The target was a large polyvalent protein associated domain-containing protein from Oscillospiraceae, possibly just one domain of it.

Target sequence: MILTINEDAYRFKTLSEFKSSMSRGGDVEFKWKGTDYTLSSIWPNEKMKFSIGPCTRVEKDCTVYDTVDELLEYKVGGDRLRDIITQAEIIDRTL

The binder was a nanobody, numbered here sequentially along its chain.

Starting sequence: QVQLVESGGGLVQAGGSLRLSCAASGAVRSLAVVTWFRQAPGKEREFVAAVYLRSGITTYLPSVKGRFTISRDNAKNTVYLQMSSLKPEDTAVYYCGGQKLGLKPIEENVDYWGQGTQVTVSS

The two are predicted to dock like this:
């Protein structure tokens, strides 16, 4: 995997940076082990929640978490999101 | 940098249906949420429905849930509001709003507004 200058600007350098981005309503599209994933801040009711899943357009394929800490335990191809998000290829994200 | 244009409004009898469209152009990949609001004469603008563009997750004002359906067509950069079982109290100008952030879909968080389309439901 080769990062470009624009992908370096998108990269999350730390978990703290990732958590901050999500808490302020950030969206992320990333690739890991050949699969694209979407990750979104959402408000399905009166509380912010976090949705993640493979890049399909079907709501049923997304997992929804109440907190960023729970989101970070999501398994991306067998790897925890917390362990890979700072290394993953970020296709696009909220800056 | 995003332009939103609503269409599909009009006059309809109670019990009827309309489909509103919100067409987005410009930097459309920057949008996280598209939300429909409505404003009846003399009333505050109120939330109707929202769709989170990447996940497809939707939310609805309770009084329209089951009657209205928000959907997206990412190929056309268009969000629809299918309105069924329309009532005179649904009469309003309907606006689409676009948010760059996945924050609560309230008008204070909207970054881009359309100009609105009138829906009139007669008895």

The site spanned strands and loops, with the target's acidic Asp27, Glu29 and Asp92 in one part and its hydrophobic Ile42 and Trp43 in another. Every structure and outcome here came from computation, with no laboratory measurement.

## Alanine 32 to tyrosine

We begin in the binder's CDR1, where Ala32 grazed the target's Asp27. Tyrosine was predicted to weaken binding severely. No reliable pose emerged, perhaps because the ring needed more room than a methyl group.

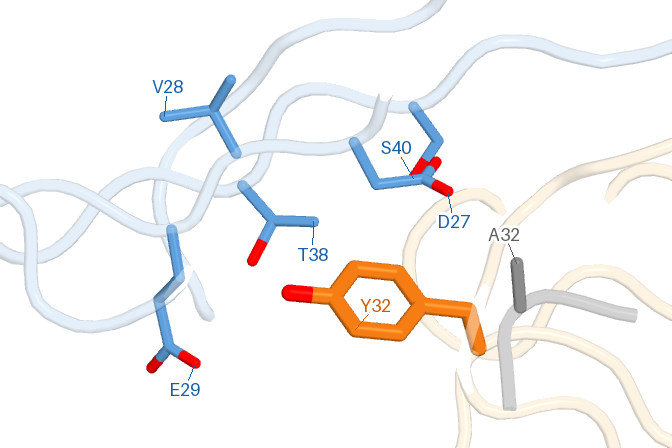
Alanine 32 to tyrosine near Asp27, Glu29 and Thr38, with the old side chain gray, the new one orange and target residues blue. The close-ups each come from a single predicted structure, whose polar contacts are dashed; the text follows the consensus of the predictions, so the two can differ.

## Glycine 102 to leucine

Gly102, in CDR3, made a backbone-to-backbone hydrogen bond with the target's Gly25. Leucine left the nanobody far less likely to bind, by the model, and without a convincing pose. Such a close approach may leave no space for a side chain.

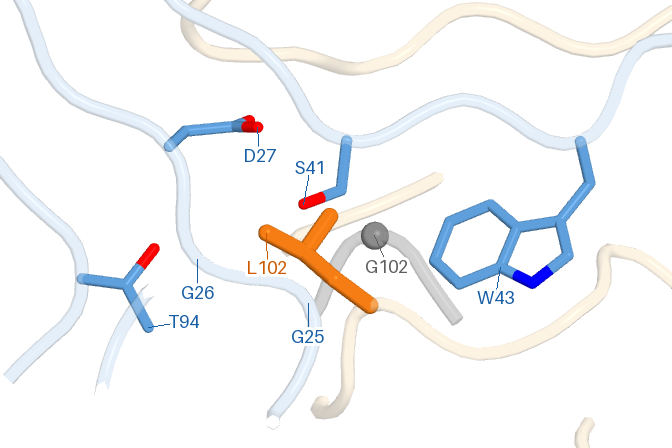
Glycine 102 to leucine near the target's Gly25, Asp27 and Trp43.

## Serine 55 to tyrosine

In CDR2, Ser55 lightly touched the target's Ser40, Ile42, Ser51, Glu59 and Cys62. The tyrosine candidate greatly underperformed in silico. It could not be placed with confidence, suggesting that these surroundings were too tight for a ring.

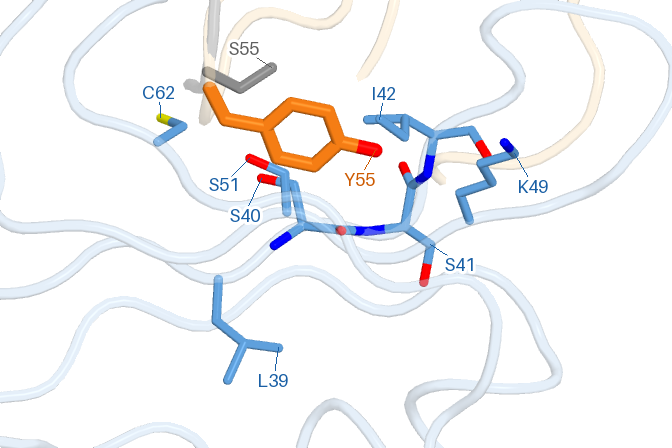
Serine 55 to tyrosine, overlaid on the earlier pose near the target's Ser40, Ile42 and Ser51.

## Proline 105 to arginine

Pro105, in CDR3, brushed the target's Trp43. Arginine was predicted to be highly damaging, and the complex had no dependable arrangement. A long, charged side chain may have suited this spot less than a nonpolar one.

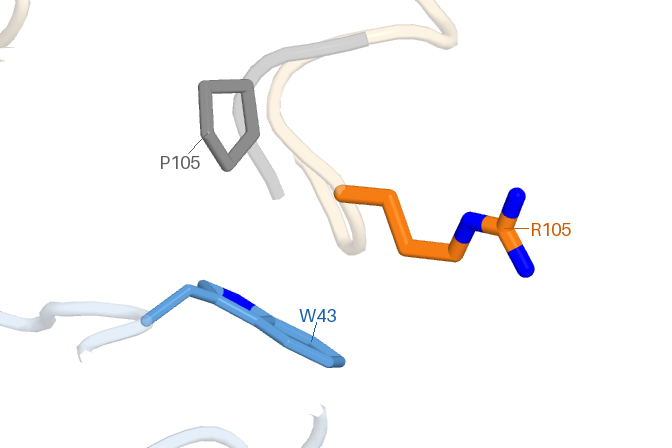
Proline 105 to arginine, overlaid on the earlier pose beside the target's Trp43.

## Lysine 104 to leucine

Next door, Lys104 lay against the target's Trp43 and formed a salt bridge with Glu46. With leucine, the design was predicted to bind much more weakly. Its pose was uncertain, but leucine cannot pair with an acid, so the missing charge was a plausible cause.

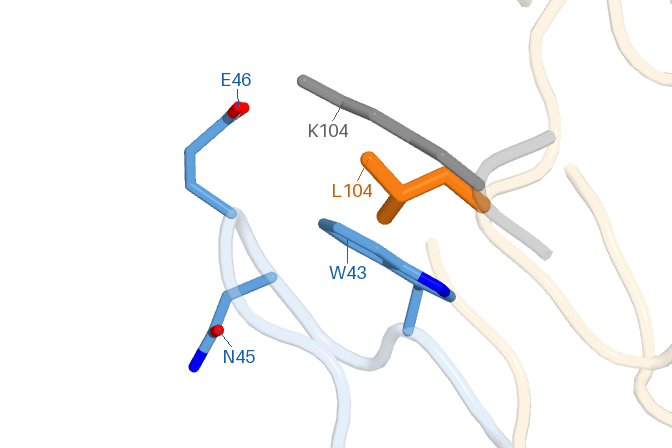
Lysine 104 to leucine, overlaid on the earlier pose near the target's Trp43 and Glu46.

## Lysine 100 to isoleucine

Lys100, also in CDR3, had no persistent contact with the target. Isoleucine was predicted to be tolerated, making little difference. It only skimmed the target's Thr94, probably too lightly to matter, and the starting design was retained.

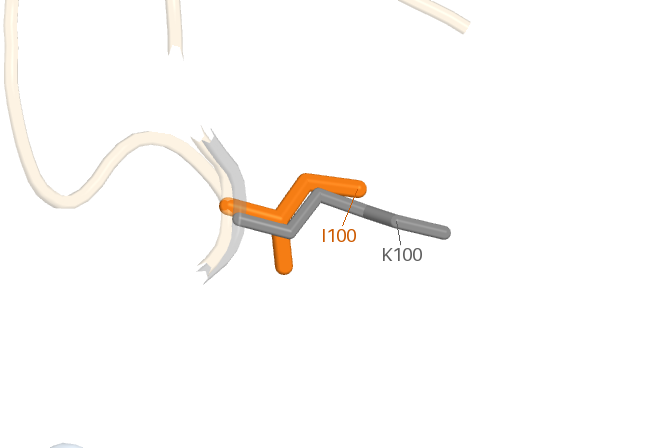
Lysine 100 to isoleucine, with no target residue close enough to draw.

## Leucine 53 to proline

Leu53, in CDR2, likewise lacked a stable partner. The proline candidate outperformed the starting design in silico and became the best design so far. Pro53 merely grazed the target's Arg57. Elsewhere, the backbone of the binder's Gly102 gained a hydrogen bond to the target's Trp43, while Tyr52 stopped packing against that residue. Proline may have helped indirectly by stiffening the loop.

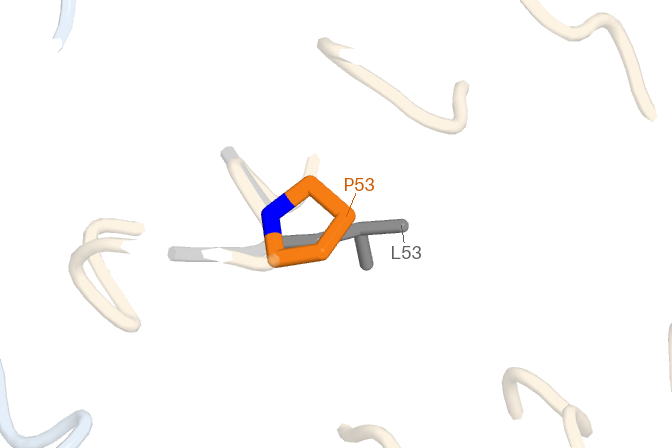
Leucine 53 to proline, with no target residue within drawing range.

## Leucine 101 to proline

In CDR3, Leu101 made glancing contact with the target's Arg24, Gly25 and Thr94. Proline here was predicted to weaken binding sharply. It brushed Gly25, Asp27 and Thr94, but the binder lost Gly102's hydrogen bond to Trp43 and Arg54's salt bridge to Asp27. The rigid ring may have distorted the neighboring backbone.

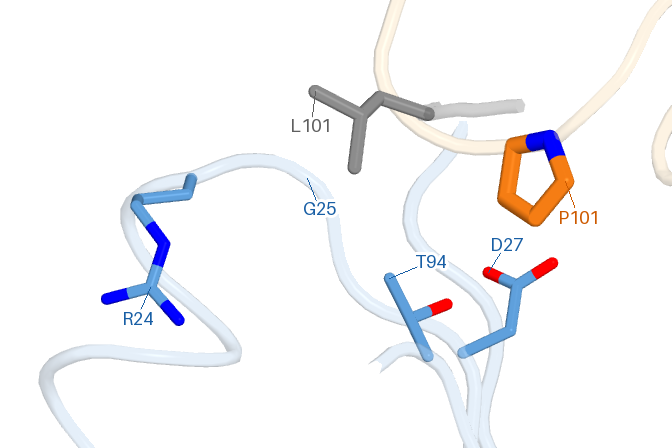
Leucine 101 to proline near the target's Arg24, Gly25, Asp27 and Thr94.

## Tyrosine 52 to phenylalanine

Tyr52, in CDR2, rested on the target's Ile42 and hydrogen-bonded to the backbone of Trp43. Phenylalanine made the design much less likely to bind, by the model. Its ring packed against Ile42 and Trp43, but the hydrogen bond was gone. The binder's Thr59 gained a hydrogen bond to the Pro44 backbone, while its Arg29 lost a salt bridge to Asp92. The tyrosine hydroxyl seemed to be an anchor.

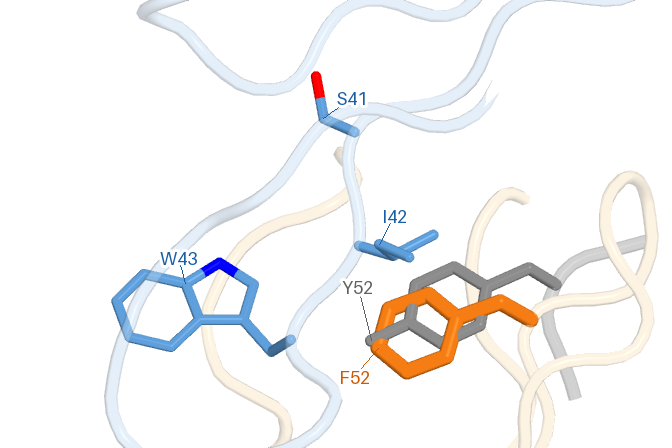
Tyrosine 52 to phenylalanine beside the target's Ile42 and Trp43.

## Serine 55 to methionine

In the best design so far, Ser55 shared backbone hydrogen bonds with the target's Val58 and Glu59. Methionine underperformed by a wide margin in silico. It packed against the target's Thr38, Ser40, Ser51, Ile52 and Cys62, but without those bonds. Fitting the larger side chain probably displaced the loop.

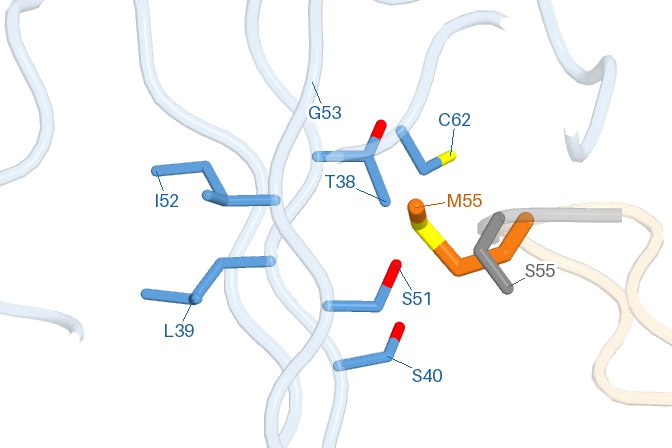
Serine 55 to methionine among the target's Thr38, Ser40, Ser51 and Cys62.

## Isoleucine 57 to asparagine

Ile57, in CDR2, nestled against the target's Ile42 and Glu59. The asparagine candidate was predicted to bind more weakly. It still met Ile42 and added a hydrogen bond to Ser51, but no longer packed against Glu59. The polar bond apparently did not repay the loss of nonpolar surface.

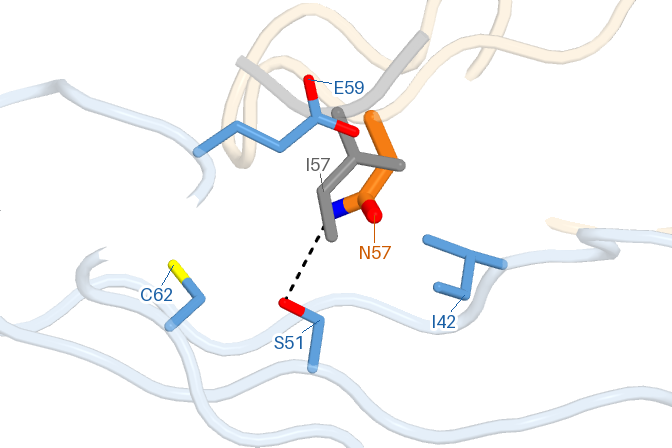
Isoleucine 57 to asparagine near the target's Ile42, Ser51 and Glu59.

## Leucine 103 to lysine

Leu103, in CDR3, sat loosely against the target's Arg24, Gly25, Trp43 and Met48. This replacement was predicted to be very damaging. Lysine kept only faint contact with Arg24 and Trp43, and its positive charge may have been unwelcome beside the arginine.

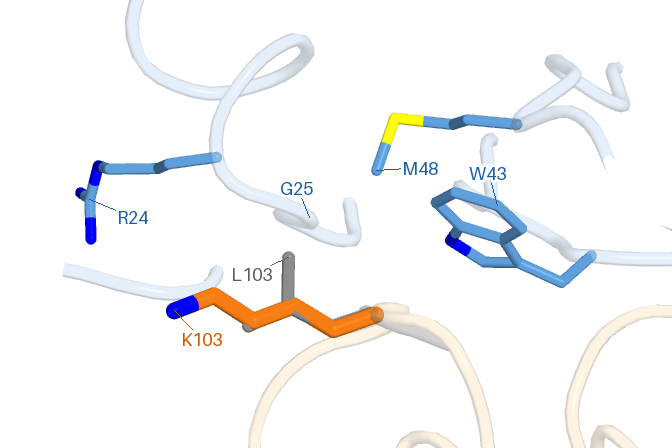
Leucine 103 to lysine near the target's Arg24, Trp43 and Met48.

## Serine 55 to aspartate

We return to Ser55 and its backbone bonds with the target's Val58 and Glu59. Aspartate was predicted to weaken binding greatly. It traded those bonds for a hydrogen bond to Ser40. The binder's Tyr52 and Leu101 gained packing on Trp43 and Thr94, respectively, but its Arg29 lost the salt bridge to Asp92, and Arg54 lost those to Glu29 and Asp92. Like tyrosine and methionine, aspartate may have been too large, with its charge an added burden.

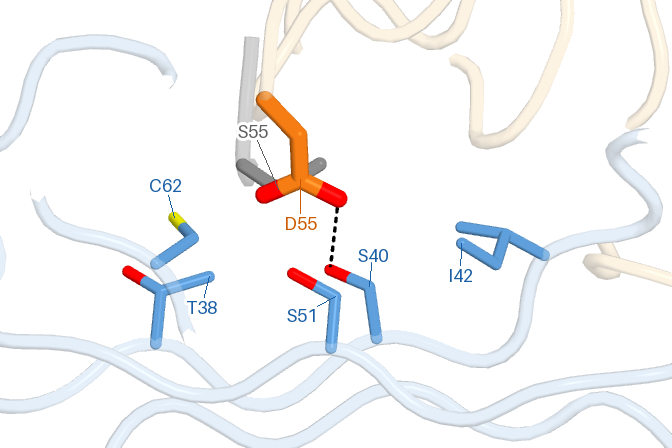
Serine 55 to aspartate near the target's Ser40, Ile42 and Ser51.

## Glycine 56 to methionine

Gly56, in CDR2, only just reached the target's Arg57 and Glu59. Methionine was predicted to be advantageous and joined Pro53 in the best design so far. It packed against Arg57, probably using the nonpolar stretch of the arginine side chain.

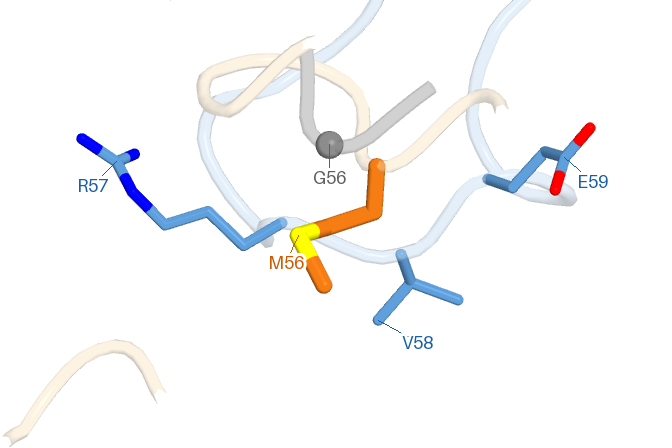
Glycine 56 to methionine beside the target's Arg57, Val58 and Glu59.

## Arginine 54 to histidine

Arg54, in CDR2, leaned on the target's Asp27 and Thr38 and formed salt bridges with Asp27 and Glu29. Histidine underperformed in silico. It kept only the Thr38 packing, although the binder's Leu101 settled against Gly25. Shorter and mostly neutral, histidine was presumably a poorer partner for the acids.

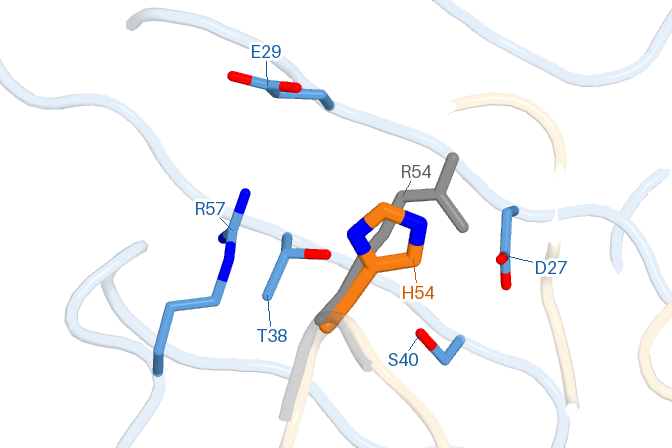
Arginine 54 to histidine near the target's Asp27, Glu29 and Thr38.

## Proline 105 to leucine

By now, Pro105 packed against the target's Trp43. The leucine candidate was predicted to bind more tightly and became the best design so far, keeping Pro53 and Met56. Leucine also lay on Trp43, and the binder's Thr59 gained a hydrogen bond to the Pro44 backbone. Unlike arginine, it kept the position nonpolar, and it may have fitted the tryptophan better than proline.

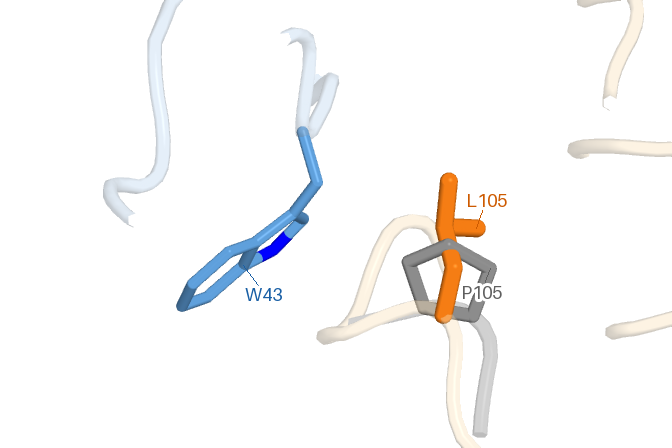
Proline 105 to leucine beside the target's Trp43.

## Tyrosine 52 to lysine

Tyr52 still rested on the target's Ile42 and bonded to the Trp43 backbone. With lysine, the nanobody was far less likely to bind, by the model, and no trustworthy pose appeared. As with phenylalanine, losing the hydroxyl was a likely cause, and here the ring was gone too.

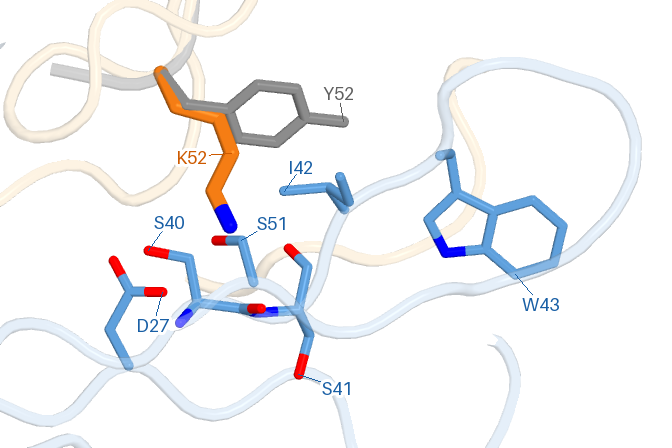
Tyrosine 52 to lysine, overlaid on the earlier pose near the target's Ser40, Ile42 and Trp43.

## The overall best design

The best design combined leucine 53 to proline, glycine 56 to methionine and proline 105 to leucine. It far outperformed the start in silico, with a confidently predicted interface.

Final sequence: QVQLVESGGGLVQAGGSLRLSCAASGAVRSLAVVTWFRQAPGKEREFVAAVYPRSMITTYLPSVKGRFTISRDNAKNTVYLQMSSLKPEDTAVYYCGGQKLGLKLIEENVDYWGQGTQVTVSS

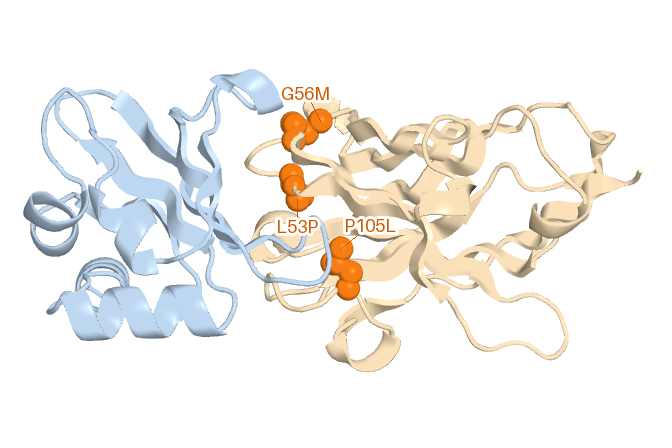
The whole final complex, with the target pale blue, the binder pale orange and side chains that differ from the start as orange spheres.

So what did this target want? In CDR2, the predictions favored tyrosine at 52 for the target's Ile42 and Trp43 backbone, arginine at 54 for its acidic patch, and a small serine at 55. They also favored proline at 53 and hydrophobic side chains at 56 and 57, against the target's Arg57 and Ile42, respectively.

In CDR3, they favored glycine at 102 for backbone bonding, lysine at 104 for the target's Glu46 and Trp43, and leucines at 101, 103 and 105 around its Gly25 and Trp43.

The predictions argued against added bulk at binder positions 32, 55 and 102, proline at 101, a polar side chain at 57, and positive charge at 103 or 105. New contacts were generally not worth the loss of existing backbone hydrogen bonds or salt bridges.